Side-chain replacements in a minibinder against a Bacillota peptidase A2 domain-containing protein

Target sequence: MKIRLENGLPIVSLRIEYRDKKIELDNVLIDTGSSNTIIDADLAGDVGIEIDPIKGKAKRMYGVGGESELCYEQPVSRLKIDSKILEEFRLQLGITRETYGFDAILGSDYFISQKSIIDYKTYSIK

Starting binder, 94 residues: MHHVINFLGVVYIAIRNNPEAADFIVELGKRQLIRRIIEWAEEEKGIKFSKKEKREITRESGDALQVILDAVKNGDMKLAIKDAKELAYKVANR

The two are predicted to dock like this:
Amino acid sequence: MKIRLENGLPIVSLRIEYRDKKIELDNVLIDTGSSNTIIDADLAGDVGIEIDPIKGKAKRMYGVGGESELCYEQPVSRLKIDSKILEEFRLQLGITRETYGFDAILGSDYFISQKSIIDYKTYSIK
Amino acid sequence: MHHVINFLGVVYIAIRNNPEAADFIVELGKRQLIRRIIEWAEEEKGIKFSKKEKREITRESGDALQVILDAVKNGDMKLAIKDAKELAYKVANR
């Protein structure tokens, strides 16, 4: 992944694949200050990730300033992000485009699980 | 139409299991319900809406989607199904 700086924020484009569908996301925030990865629910629906009423759960997520917002967290099997296959991943669905203007937020859970390097010298994720 | 109706059941169960987040789940549900309605309408008419047309349909359907999922939130599944079918036929006959 190649990092762009937009208003001083690290933004990437990436591909999400799930089952027989794929979608390109062009406005993804890299946020190691978030423990969780969240995707906009509309875009999740585009790639076939549906609300799981049994295994999913609504959670309130808090920011540094004490602000909170709701997300819907559920396990997703065999989620592919670019070349990386996540066999089981707890993905959060939210309203990130309306709230923040991002298609998704890649959190620490992704980078830790994939042992990725965020390289600001080369503006890339390895 | 089964996919549309089944999705109303998905939202109902999600709300039941997370009652304090009902309004949030309604918002998520609207985004995924309209996708299923558009897909049904495309299959029913043998057509493909453009990206622009899908955005227009979604914008135009906002009030109807809210009414449908408020009925789900209130447990009135008969009303939710009736209104979802009406919206689906409206989209198909656009």

The site on the peptidase A2 domain-containing protein combines a largely nonpolar surface (I51, P53, L70, C71, Y72, I95) with acidic residues (D42, D46, E50, E98). Binder helix 1 rests against target P53, the following loop meets target A58, and helix 2 spans both nonpolar and acidic parts. All structures and effects on binding are computed estimates, untested by experiment. Below, residues belong to the binder unless marked as the target's. Each variant is compared with the working design, the best so far.

1. When A21G and I81T are modeled, the complex is destabilized. In the loop, A21 grazes target A58 and L70, whereas glycine grazes only the former; position 81 makes no lasting contact. Added loop flexibility may be responsible. The starting binder remains the working design.

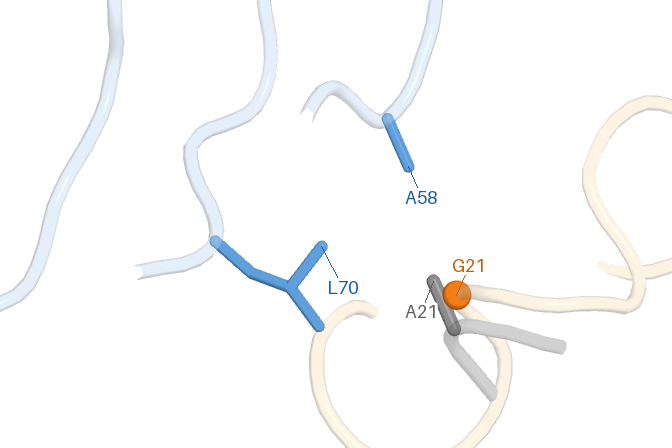
A21G beside target A58 and L70, with the old side chain gray, the new one orange and target residues blue. Dashes in these pictures mark polar contacts in a single prediction; some don't hold up in repeat predictions, and the text doesn't count them.

2. N17M, Q32L and K90F together improve predicted binding. On helix 2, L32 trades glutamine's hydrogen bonds to the backbone of target I49 and I51 for nonpolar contact with target I51. M17 gives up a hydrogen bond to the target P53 backbone, and position 90 stays off the interface. Hydrophobic burial may outweigh the lost bonds, though no replacement is isolated. All three are carried forward.

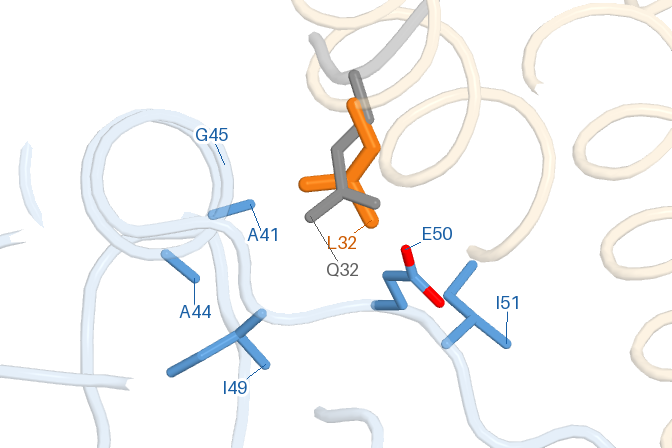
Q32L near target I49, E50 and I51.

3. The predicted outcome of L32W with R35Y is a strongly destabilized complex. Tryptophan reaches beyond target I51 to target residues including A41 and L93, but tyrosine forfeits the salt bridges from R35 to target D42 and D46. The wider contact apparently cannot offset the lost charge pairing, or itself crowds the site.

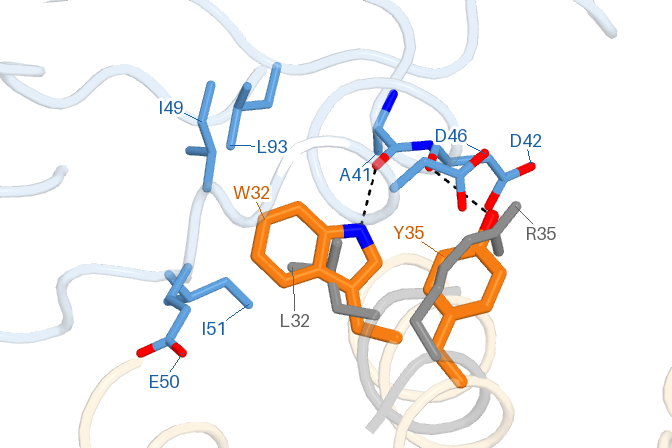
L32W and R35Y with target A41, D42, D46, I51 and L93.

4. Incorporating F7K, V11I and N93K is expected to reduce affinity. On helix 1, F7 and V11 both brush target I51. K7 instead pairs with target E50, while I11, like position 93, has no stable contact. The salt bridge from E39 to target K21 disappears, perhaps canceling the new pairing.

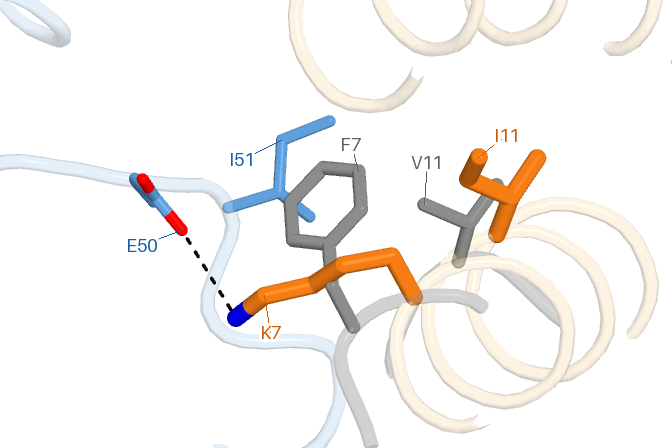
F7K and V11I near target E50 and I51.

5. When I13T and N18H are modeled, the complex is destabilized. T13 still meets target P53, with less nonpolar surface. H18 lies against target K57 and A58 but lacks the hydrogen bond from N18 to the target A58 backbone, which may anchor the binder loop.

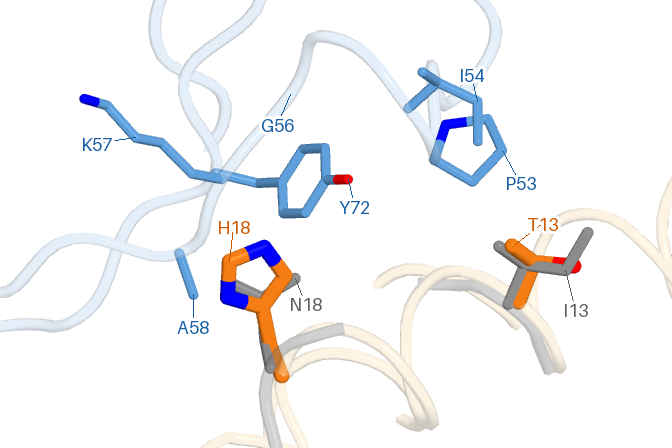
N18H and I13T with target P53, K57 and A58.

6. A21G with R55K greatly weakens predicted binding. Glycine loses alanine's contact with target L70, and position 55, on helix 3, is outside the interface. Both variants containing G21 fare poorly with different partners, which suggests that this loop position needs a side chain.

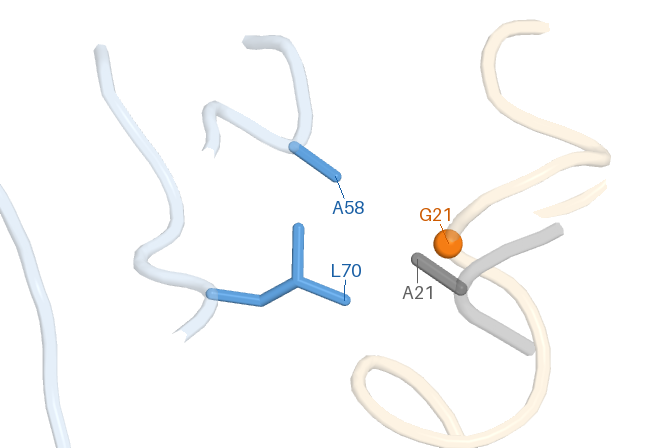
A21G beside target A58 and L70.

7. The computed outcome of R31Y with R35K is essentially unchanged stability. Y31 stays against target A41, D42 and I95, exchanging arginine's salt bridges for a hydrogen bond to target E98. K35 preserves the salt bridges to target D42 and D46. These helix 2 replacements seem to retain enough polar pairing, but neither is adopted.

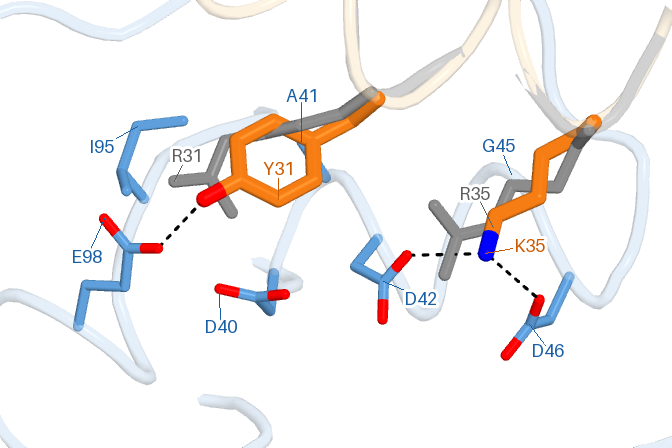
R31Y and R35K with target D42, D46, I95 and E98.

8. Incorporating A14S and R31L is predicted to reduce affinity sharply. A14 sits against target P53 and Y72, which the more polar serine only skims. L31 keeps contact with target D42 and I95 but cannot form arginine's salt bridges to target D42 and E98. Either mismatch could contribute.

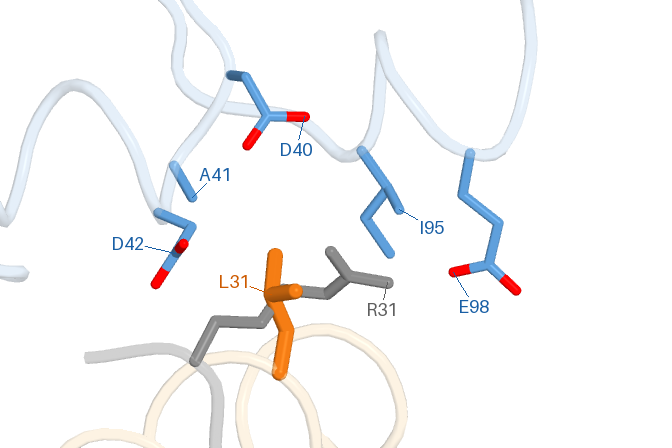
R31L near target D42, I95 and E98.

9. When A14I and A21W are modeled, the complex is severely destabilized, and the binder cannot be placed reliably. The alanines fit against target P53 and Y72 (A14) and target L70 (A21). A branched side chain or a large ring may not fit there.

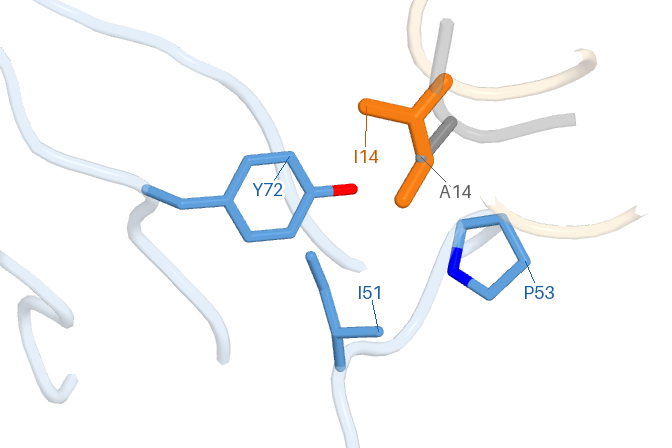
A14I with target I51, P53 and Y72.

10. F24W with R31M greatly weakens predicted binding, leaving no dependable binding geometry. F24 lies across the target strand at L70, C71 and Y72, where tryptophan may be too large. Methionine removes the charge that pairs with target D42 and E98. The two effects cannot be separated.

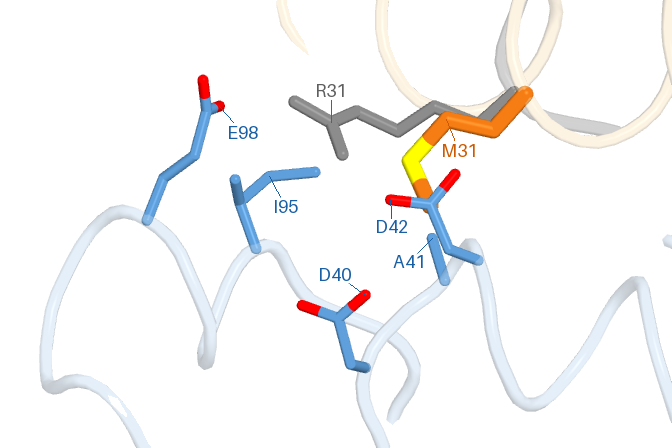
R31M, overlaid on the working design's pose, near target D42, I95 and E98.

11. The predicted outcome of N18D with R35N is a destabilized complex. D18 keeps the hydrogen bond to target A58 and adds a salt bridge to target K57. The short, neutral N35 touches target G45 but loses target D42 and D46, probably the greater effect.

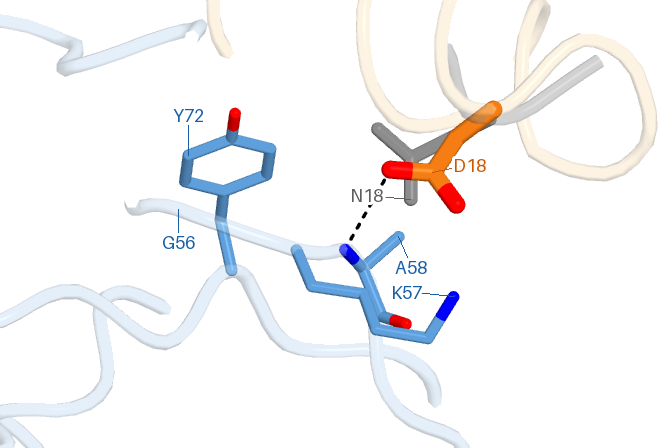
N18D beside target K57 and A58.

12. Incorporating A21E and R36K is expected to boost affinity. E21 retains contact with target L70, extends to target A58 and forms a salt bridge with target R60. K36 pairs with target E50 as arginine does, and R35 settles against target D46. The contacts point to the glutamate, although it is not tested alone. Both join the working design.

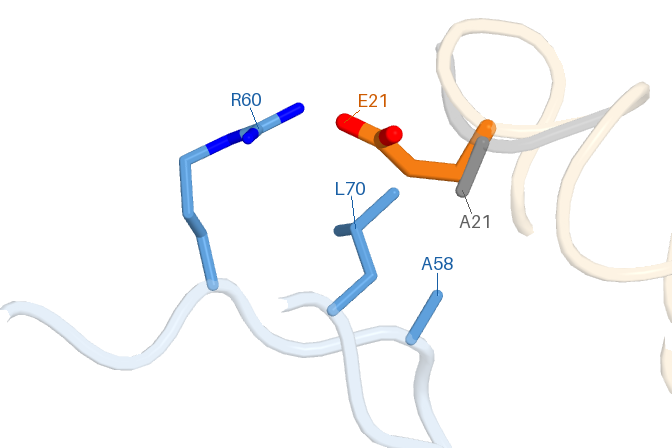
A21E with target A58, R60 and L70.

13. When N18K, L28V and R35K are modeled, the complex is strongly destabilized and its arrangement becomes uncertain. Because variant 7 tolerates K35, suspicion falls on the others. K18 may lose the bond to target A58 and repel target K57, while valine may fall short of target Y72, which L28 touches.

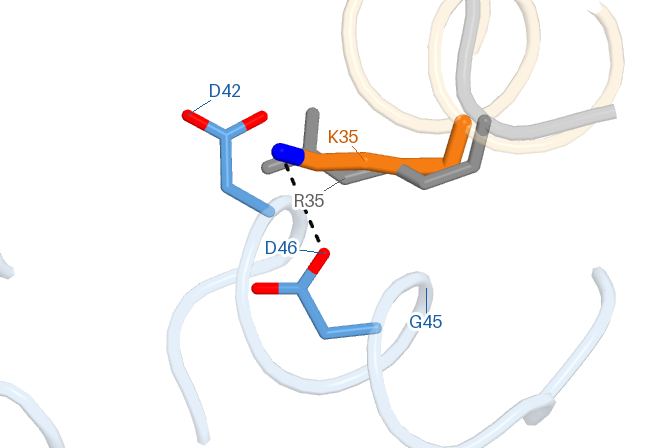
R35K near target D42, G45 and D46.

14. F7P, I25M and E39R weaken predicted binding. Proline loses the light contact with target I51 and may distort helix 1, while M25 still meets target Y72. The charge reversal at 39 switches its partner from target K21 to target E50. The binder shifts: E20 gains a salt bridge to target R60, but V10 and A14 leave target P53 and N18 loses its hydrogen bond to target A58.

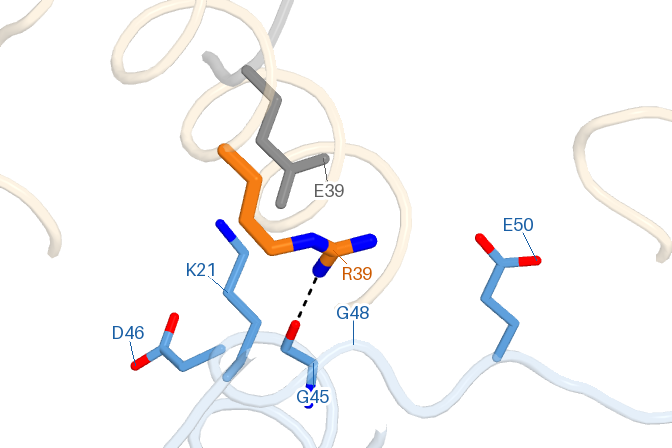
E39R with target K21, G45, G48 and E50.

15. The computed outcome of G9D with M17K is a stabilized complex. Where methionine only brushes target P53, lysine donates hydrogen bonds to the backbone of target P53 and I54. Position 9 has no lasting contact, so K17 is the likelier cause, though replacing glycine could also steady helix 1. Both are carried forward.

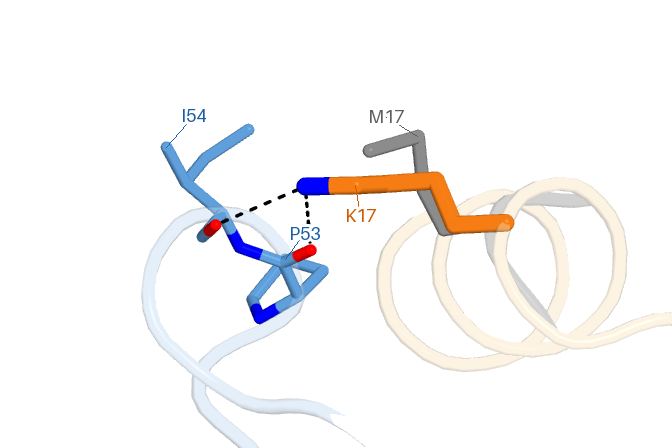
M17K beside target P53 and I54.

16. Incorporating F24S, L28I and R31I is predicted to reduce affinity severely, and no trustworthy placement emerges. Serine removes the ring covering target L70, C71, Y72 and I95, I28 alters the shape facing target Y72, and I31 cannot pair with target D42 or E98. Helix 2 probably loses nonpolar and charged contacts together.

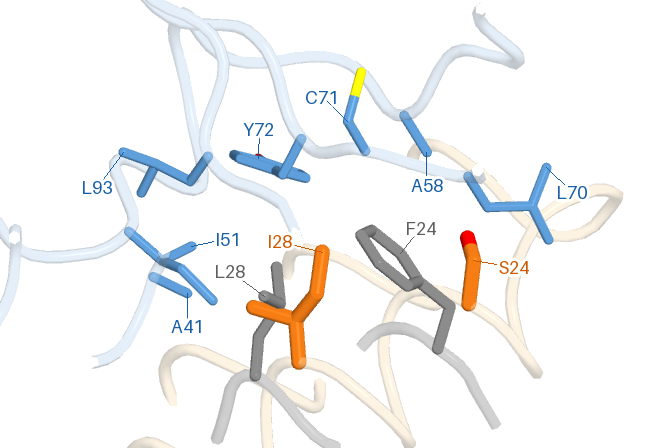
L28I and F24S with target L70, C71, Y72 and L93.

17. When K17E and L28F are modeled, the complex is greatly destabilized. Glutamate cannot donate lysine's hydrogen bonds to target P53 and I54. F28 spreads from target Y72 to target residues including L93 and I95, but A14 and F24 both lose target Y72, suggesting that the ring displaces its neighbors.

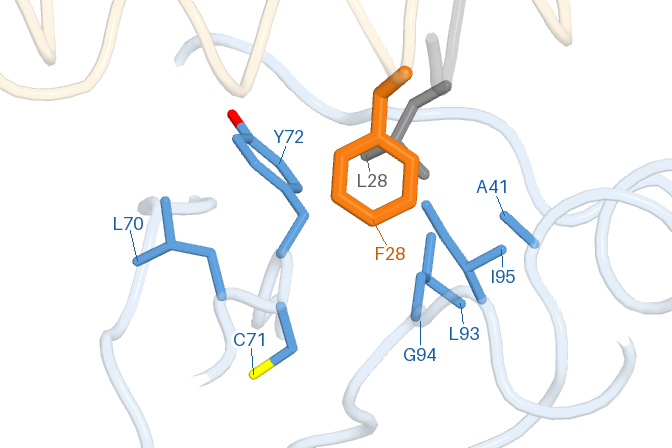
L28F among target A41, C71, Y72, L93 and I95.

18. A14E, R31F and R35K greatly weaken predicted binding, leaving the binder's position unresolved. Glutamate puts a charge where alanine meets target Y72. Phenylalanine lacks the hydroxyl with which Y31, also accompanied by K35, bonds to target E98 in variant 7. Either difference could explain the result.

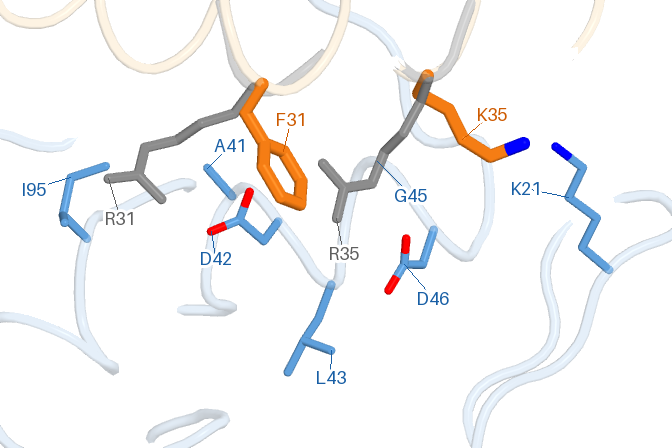
R35K and R31F, overlaid on the working design's pose, near target D42, D46 and I95.

The best design overall is variant 15, which is predicted to bind far better than the start. It carries G9D, N17K, A21E, Q32L, R36K and K90F.

Final sequence: MHHVINFLDVVYIAIRKNPEEADFIVELGKRLLIRKIIEWAEEEKGIKFSKKEKREITRESGDALQVILDAVKNGDMKLAIKDAKELAYFVANR

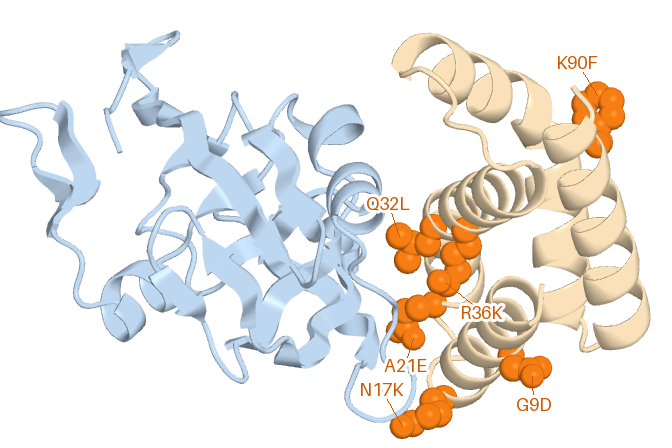
The final complex, with the target pale blue, the binder pale orange and side chains that differ from the start as orange spheres.

The predictions favor a closely fitted nonpolar center: V10, I13 and L32 against target I51 and P53, a small A14 and a medium-sized L28 against target Y72, and F24 across the target strand. Around it they favor a hydrogen-bond donor such as K17, and N18, both bonding to target backbone. Glutamate suits position 21, although its salt bridge to target R60 is absent from the final model.

Along helix 2, the predictions favor complementary charge: R31 for target D42 and E98 (tyrosine is tolerated), arginine or possibly lysine at 35 for target D42 and D46, a basic residue at 36 for target E50, and E39 for target K21. They disfavor glycine at 21, larger or polar residues at 14, purely nonpolar residues at 31, neutral residues at 35, and bulkier rings at 21, 24, 28 or 32, even where these add contacts. Each of these preferences is inferred from replacements made in combination.